Designing a minibinder against LsrG

An aspartate stands out among leucine and alanine side chains on a helical surface of the autoinducer 2-degrading protein LsrG from Alphaproteobacteria. This patch, bordered by glutamates, is the target of a 94-residue minibinder. All structures here are computed models, and the effects on binding are predicted from them rather than measured.

Target sequence: MYAVCVTFHIRPDAFDKFLRRMHQQADDSLSKEEGCHRFDVCHDGGLSSAIFLYELYEDRRAFELHSESEHFLAFDAEVSGWTLKKEVSTFENVRPGGP

Starting design: SRMRFLREFFSIYREALRATTGEQKKAVAEKFAALFEANDNAFDWLEELIEAGDREAISAAVQAVYLIMGYGVPLPPESKRRMLKLYRKARRAQ

Folding the sequences together gives this model.
């Protein structure tokens, strides 16, 4: 398992549309990527204008395939103008805590 | 021609750098999209510059894709796929 944690800091005026697009991207990853096992979208309803992602992939290669996919590249380009900051952490060692 | 395409592409990029309103940015996005559609070799020419490490071309390609995608300017599916490939190359070169 390979974990990817992302925090987006988003322009406050773009938070709602970012969140809708983010839900679509999470759905696309889960439905189109065999190696995407989990894609959680966490937020406080816009109070902080931030979104946290917990993504779980089969391995590093599965994440590389995700990052090269057309649906991800489209998402990445579309949200770039709404994003103030993007922070990414990756973990090669994961003990999954649930089903 | 390649020279005419690049001259116009960078002219639009400089307009993008001056744009401050959503209307101005959307207009620039439409100019980029129209230029790409008017030139069959647009993506090949830009890819050549990016692969050669041209810093202005890298920045301009990323900005052009941000504007087109961010303002929802339509492109034919084939052009969009080529543009997203260009975007990947430019982002990796940053």
């Amino acid at each position: 398992m390979y974990a990817v944690c992302v925090t987006f800091h988003i322009r406050p005026d773009a938070f709602d549309k970012f969140l809708r697009r983010m839900h679509q991207q999470a759905d696309d990853s889960l439905s189109k990527e065999e190696g995407c096992h989990r894609f959680d979208v966490c937020h406080d309803g816009g109070l902080s204008s931030a979104i946290f992602l917990y993504e779980l992939y089969e391995d590093r290669r599965a994440f590389e395939l995700h990052s090269e996919s057309e649906h991800f590249l489209a998402f990445d380009a579309e949200v770039s103008g709404w994003t103030l900051k993007k922070e990414v952490s990756t973990f090669e060692n994961v003990r999954p805590g649930g089903p | 021609s390649r020279m005419r395409f690049l001259r116009e592409f960078f002219s639009i990029y400089r307009e993008a750098l001056r744009a401050t309103t959503g209307e101005q940015k959307k207009a620039v996005a439409e100019k980029f999209a129209a230029l790409f559609e008017a030139n069959d070799n647009a993506f090949d020419w830009l890819e050549e510059l990016i692969e050669a490490g041209d810093r202005e071309a890298i920045s301009a390609a990323v900005q052009a894709v941000y504007l087109i995608m961010g303002y929802g300017v339509p492109l034919p599916p084939e052009s969009k796929r080529r543009m997203l490939k260009l975007y990947r190359k430019a982002r990796r070169a940053q």

The aspartate is target D76. In the starting design, helix 5 of the binder meets it with a hydrogen bond from Y87 and a salt bridge from R91. Along that helix, L84 rests on target A74, Y87 on L73 and A77, and R88 on L73. From binder helix 4, Y66 touches target S80, while M69 lies across A74, A77 and E78.

Each trial makes one replacement in the template, meaning the best binder design so far, and is compared with it.

Trial 1. Assume K80Y is introduced. Is binding to the target predicted to drop? Result: Yes, it is predicted to drop. Binder K80, in helix 5, has no steady contact with the target, yet the tyrosine variant cannot be placed on LsrG with confidence. The contacts do not explain the loss.

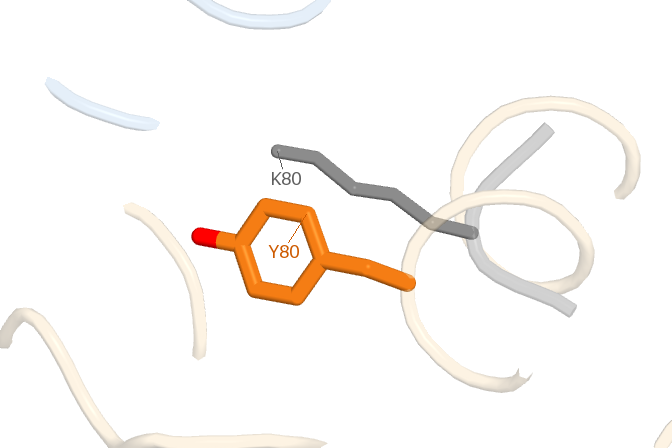
Close-up of K80Y, with the old side chain gray and the new one orange; target residues, blue in close-ups, are too distant to be drawn here. These views use one predicted model apiece and draw its polar contacts as dashes; the description keeps to bonds found in a majority of the models.

Trial 2. If we make R88L, do we lose predicted affinity? Result: Yes, predicted affinity falls, and the template stays. R88, in helix 5, lies against target L73. Leucine seems a reasonable partner for that nonpolar residue, but this variant has no reliable binding pose from which to read a cause.

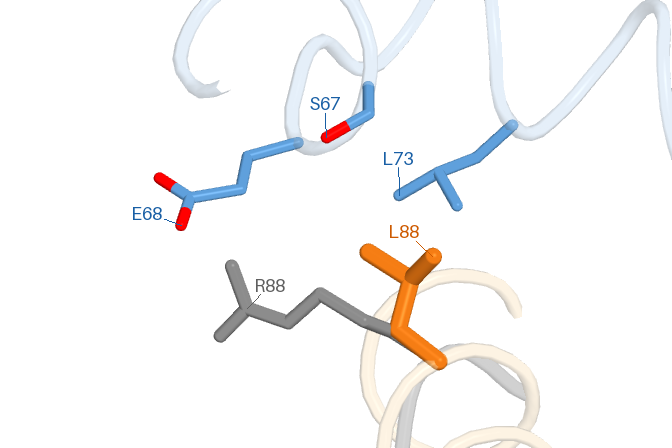
R88L overlaid on the template's pose, with target S67, E68 and L73.

Trial 3. Does G22D leave predicted binding unchanged? Result: No, predicted binding goes up, and G22D joins the template. Neither glycine nor aspartate at this helix 2 position keeps in contact with the target. The benefit may be indirect, perhaps through the binder's own fold.

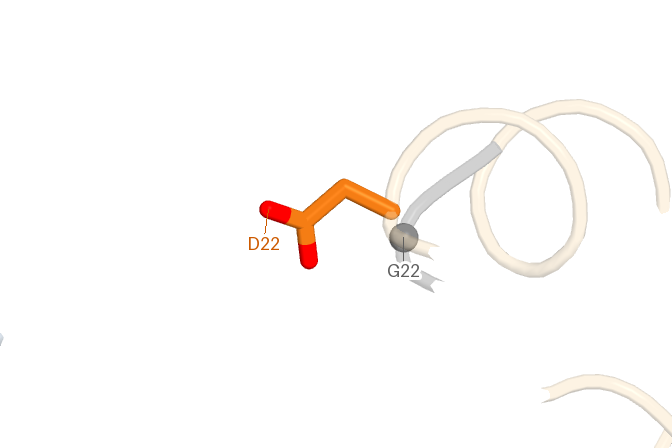
G22D, with no target residue near enough to be drawn.

Trial 4. Assume R81Y is introduced. Is binding predicted to weaken? Result: Yes, it is predicted to weaken. R81, in helix 5, only grazes target E70, and tyrosine does the same. The replacement removes a positive charge near a glutamate, so it may cost an attraction that needs no close packing.

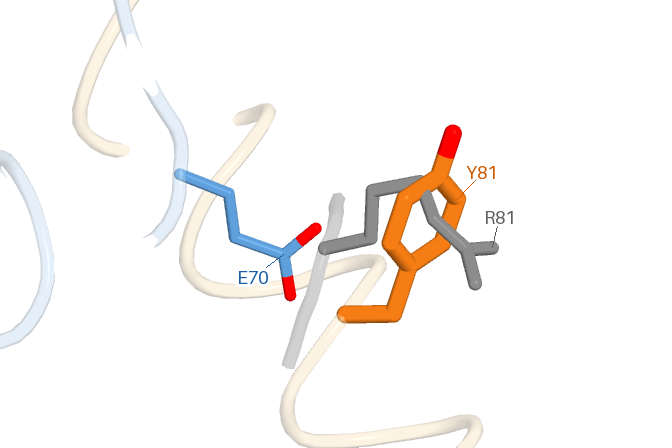
R81Y beside target E70.

Trial 5. If we make L84M, do we lose predicted affinity? Result: Yes, it falls sharply in the model. L84, in helix 5, sits against target L73 and A74, whereas the methionine variant finds no dependable pose. Methionine is also nonpolar, but longer and more flexible, which suggests that shape matters here.

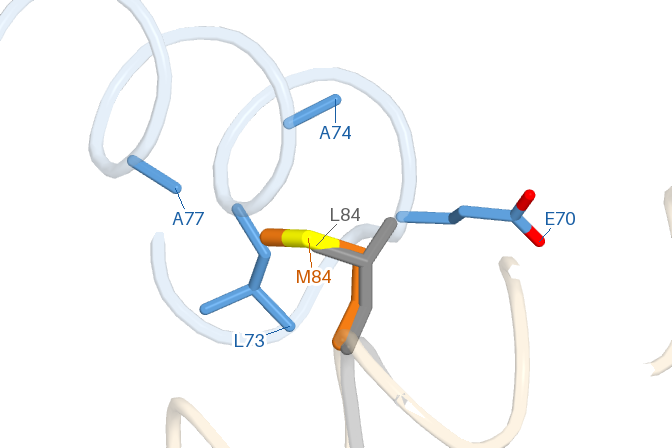
L84M overlaid on the template's pose, with target E70, L73, A74 and A77.

Trial 6. Does R81N leave predicted binding unchanged? Result: No, predicted binding goes down. Asparagine, like arginine, just brushes target E70. A large aromatic residue and a small polar one now both do worse here, pointing to the lost positive charge as a likely common cause.

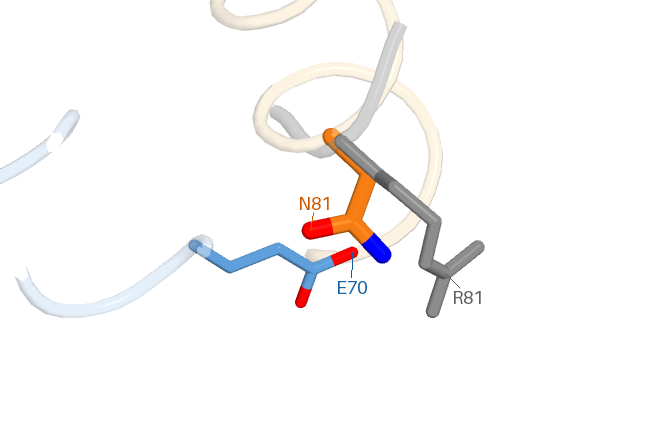
R81N beside target E70.

Trial 7. Assume Y87N is introduced. Is binding predicted to drop? Result: Yes, it is predicted to drop steeply. In the template, Y87 covers target L73, D76 and A77 and hydrogen-bonds to D76. With asparagine, the binder's placement becomes uncertain. Asparagine can form hydrogen bonds, but it probably lacks the reach and broad surface of the ring.

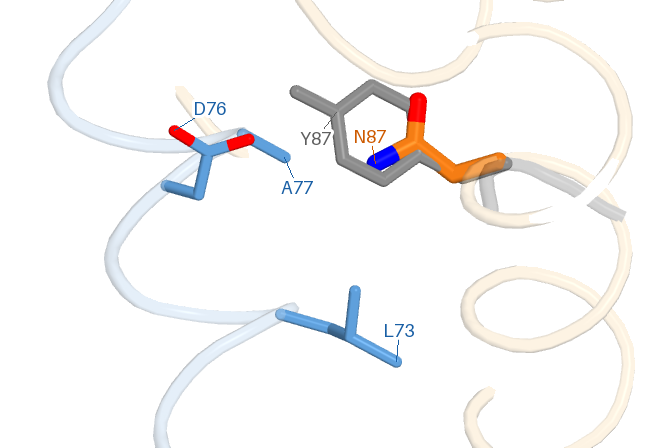
Y87N overlaid on the template's pose, with target L73, D76 and A77.

Trial 8. If we make R88L on the present template, do we lose predicted affinity? Result: No, the predicted gain is large, and R88L is carried forward. Arginine and leucine both lie against target E68 and L73, so the partners alone do not explain the gain. The variant differs from that of trial 2 only by G22D. A replacement's effect may therefore depend on residues outside the interface, although variability in the prediction could also contribute.

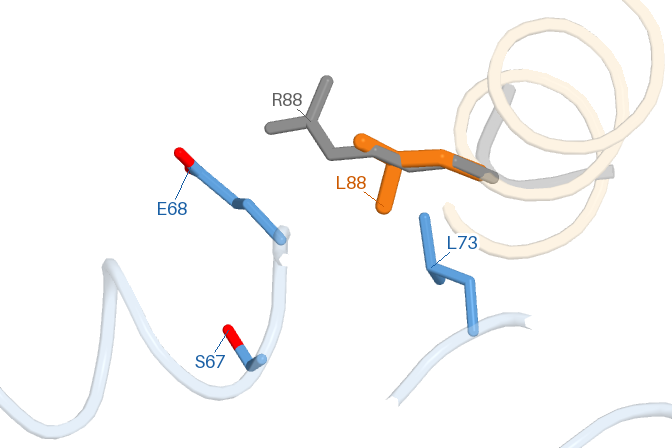
R88L with target S67, E68 and L73.

Trial 9. Does L88H leave predicted binding unchanged? Result: No, predicted binding goes far down. Histidine keeps leucine's contact with target L73 but loses E68. Binder R92, a turn further along helix 5, also loses its packing and salt bridge with E68. The polar ring may unsettle this whole end of the interface.

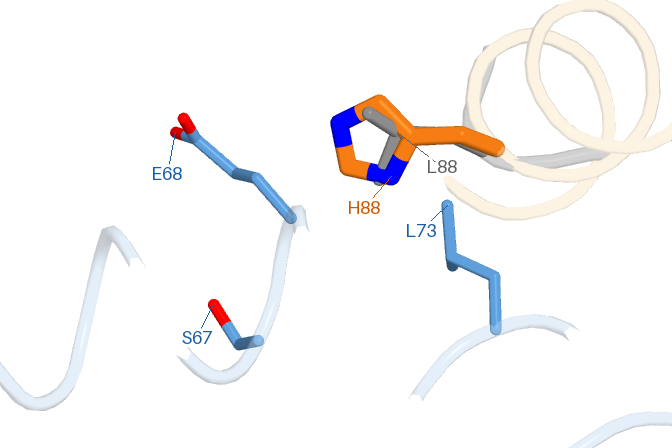
L88H with target S67, E68 and L73.

Trial 10. Assume L88P is introduced. Is binding predicted to fall? Result: Yes, it is predicted to fall a long way. Leucine rests on target E68 and L73, while the proline variant gives no trustworthy complex. Proline lacks the backbone hydrogen that helical hydrogen bonding needs, so it probably distorts helix 5.

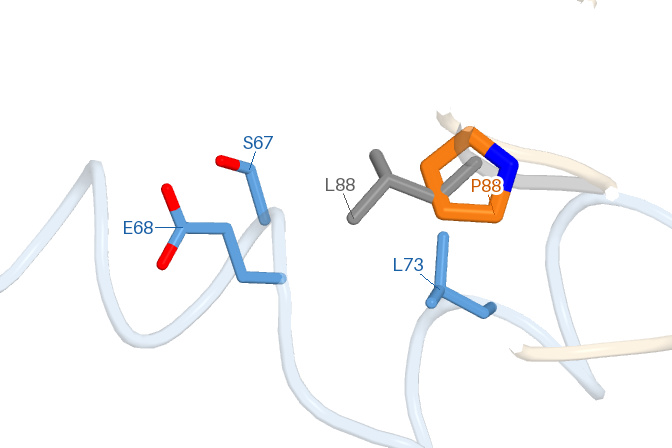
L88P with target S67, E68 and L73.

Trial 11. If we make R92Y, do we lose predicted affinity? Result: Yes, the predicted loss is large. R92 lies along target E68 and forms a salt bridge with it. With tyrosine, the model cannot settle on a pose. A neutral ring cannot supply that charge pairing, and together with trial 9 this suggests that the salt bridge matters.

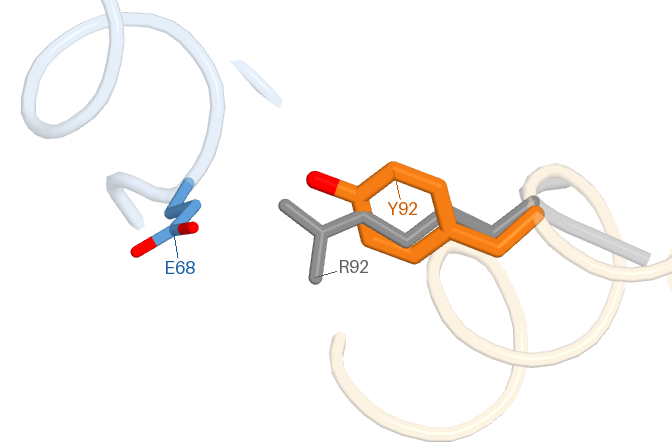
R92Y overlaid on the template's pose, with target E68.

Trial 12. Does G70N leave predicted binding unchanged? Result: No, predicted binding is much weaker. Binder G70, in helix 4, makes only glancing contact with target E78 and W82. Asparagine adds a hydrogen bond to the backbone of E78, but that evidently does not cover its cost. Glycine, having no side chain, may let the helix approach without crowding.

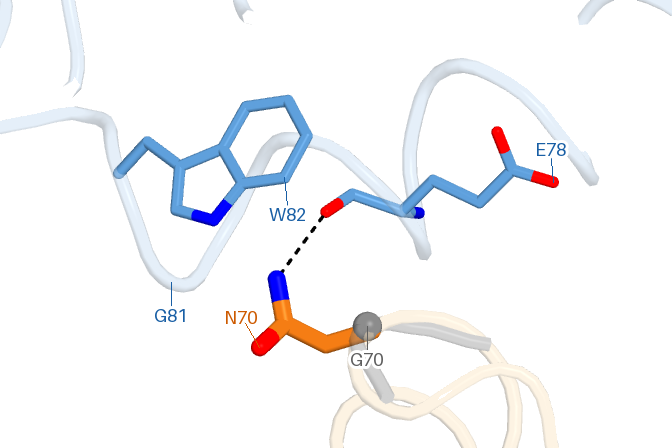
G70N with target E78, G81 and W82.

Trial 13. Assume Y66Q is introduced. Is binding predicted to drop? Result: No, it is predicted to rise, and Y66Q enters the template. Tyrosine at this helix 4 position touches target S80, while glutamine reaches A77 as well. Binder L84 also gains contact with target E70. The slimmer, flexible side chain may let the helices seat more comfortably.

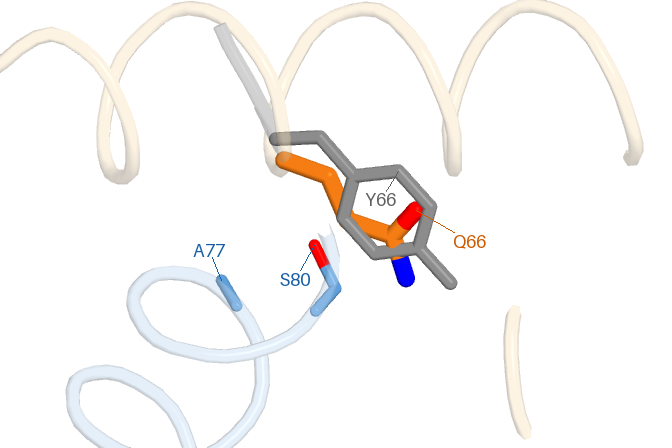
Y66Q with target A77 and S80.

Trial 14. If we make L84I, do we lose predicted affinity? Result: Yes, predicted affinity falls. Isoleucine retains leucine's contacts with target E70, L73 and A74, and binder Q66 even gains a hydrogen bond to target S80. The contacts thus leave the loss unexplained. Isoleucine branches closer to the backbone, so, as with methionine, its shape may fit less well.

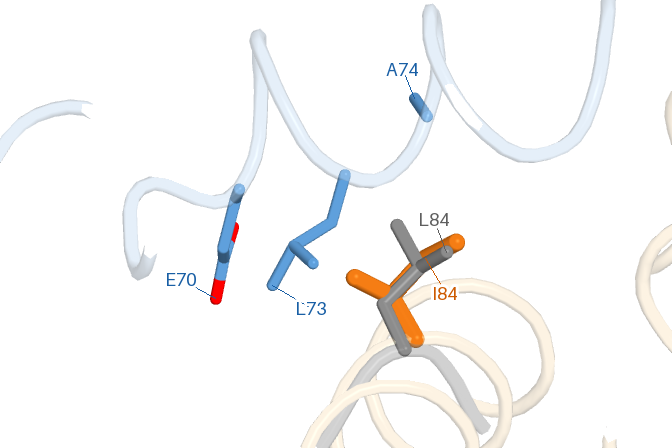
L84I with target E70, L73 and A74.

Trial 15. Does Y87R leave predicted binding unchanged? Result: No, predicted binding drops sharply. Arginine might seem a natural partner for target D76, yet the variant has no convincing placement. Tyrosine both bonds to D76 and covers the nonpolar L73 and A77, a combination that a flexible, charged side chain probably cannot reproduce.

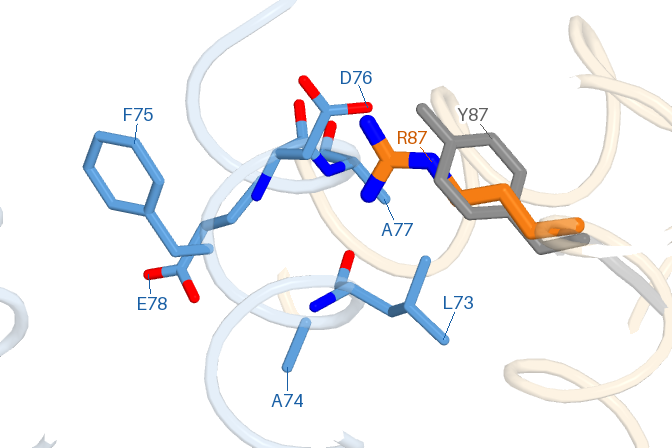
Y87R overlaid on the template's pose, with target L73, A74, F75, D76, A77 and E78.

Trial 16. Assume L88G is introduced. Is binding predicted to drop? Result: No, it is predicted to stay about level, and the template keeps leucine. Glycine gives up target E68 and scarcely reaches L73. Binder R92 loses its packing on E68, though not its salt bridge. Leucine's own contacts thus look dispensable, and the gain in trial 8 may owe more to removing arginine than to adding leucine.

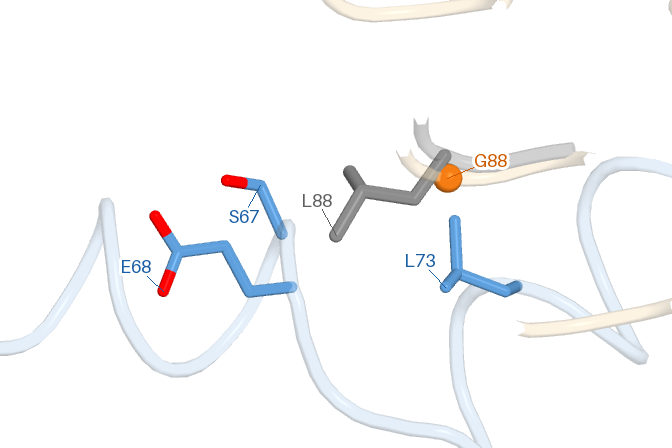
L88G with target S67, E68 and L73.

Trial 17. If we make V65A, do we lose predicted affinity? Result: No, predicted affinity is roughly kept, and the template stays as it is. Valine and alanine at this helix 4 position both skim target A77. Binder L84 loses its contact with target E70 at no clear cost, suggesting that this contact contributes little.

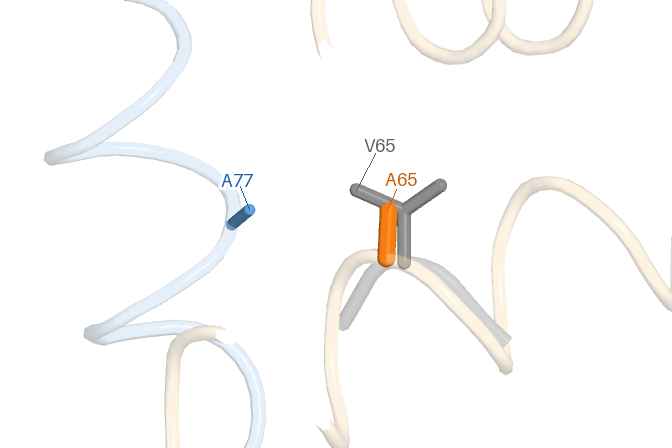
V65A beside target A77.

Trial 18. Does Y87V leave predicted binding unchanged? Result: No, predicted binding is far weaker. Valine holds none of tyrosine's contacts with target L73, D76 and A77, and the hydrogen bond is gone. Binder Q66 also loses target A77, and binder R92 stops packing against E68. Valine appears too short to anchor this part of the interface.

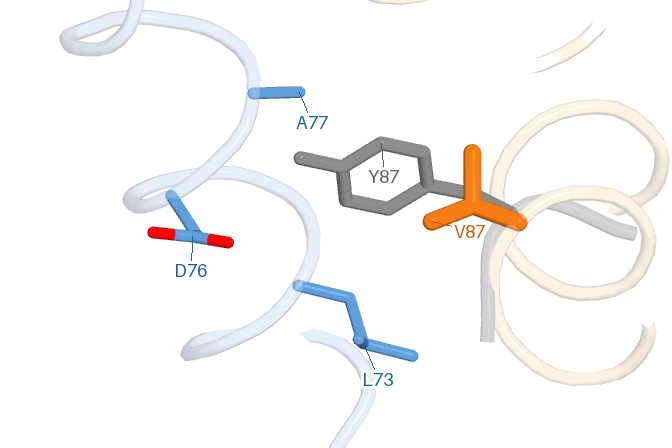
Y87V with target L73, D76 and A77.

Trial 19. Assume V65L is introduced. Is binding predicted to weaken? Result: Yes, it is predicted to weaken. Leucine presses against target A77, which valine hardly reaches. Since alanine is tolerated here, the larger side chain may crowd a spot already covered by binder Q66, M69 and Y87.

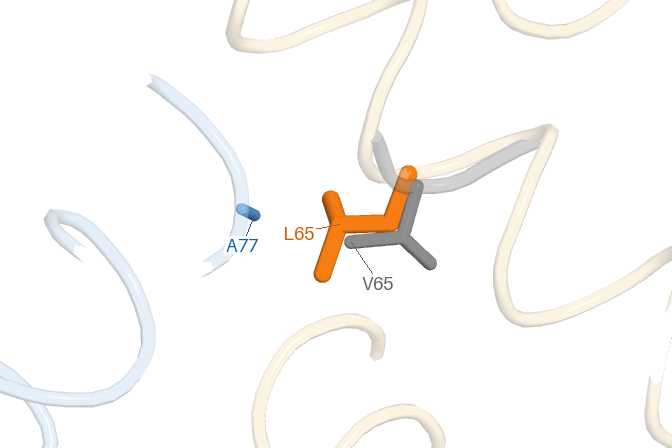
V65L beside target A77.

The best design overall is the template from trial 13, which carries G22D, Y66Q and R88L. It is predicted to bind far better than the starting design, and its interface is modelled with confidence.

Final design: SRMRFLREFFSIYREALRATTDEQKKAVAEKFAALFEANDNAFDWLEELIEAGDREAISAAVQAVQLIMGYGVPLPPESKRRMLKLYLKARRAQ

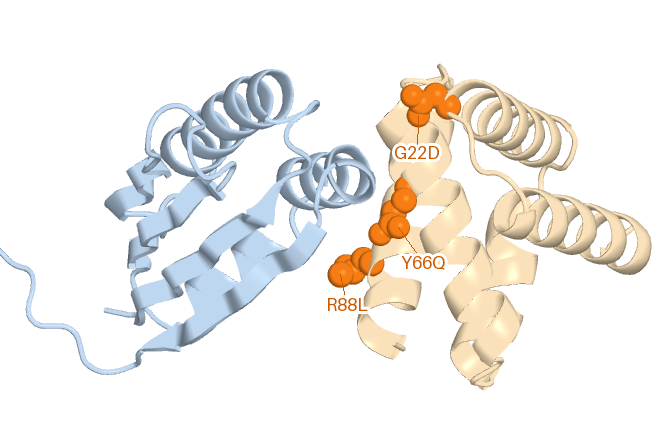
The whole final complex, with the target pale blue, the binder pale orange and the side chains that differ from the start as orange spheres.

The predictions favor a binder whose helices 4 and 5 cover target L73, A74 and A77 while pairing with the nearby acidic residues. Binder position 87 calls for tyrosine, with its ring on the nonpolar patch and a hydrogen bond to target D76; asparagine, arginine and valine all fare far worse. Position 84 favors leucine over even its close relatives, methionine and isoleucine. Position 66 prefers glutamine to tyrosine. Binder M69 also covers the patch, though no trial tests it.

Around that center, the predictions favor arginine at binder position 92, paired with target E68, and at 81, near target E70. Binder R91 keeps its salt bridge to D76 but is untested. Positive charge is not preferred everywhere: once the binder has D22, position 88 favors leucine over arginine, and glycine does about as well as leucine. Away from steady target contact, the favored residues are aspartate at 22 and lysine at 80.

The predictions argue against histidine or proline at binder position 88, asparagine in place of G70, and enlarging V65 to leucine. At positions 70 and 65, leaving room appears to be worth more than an added hydrogen bond or extra packing.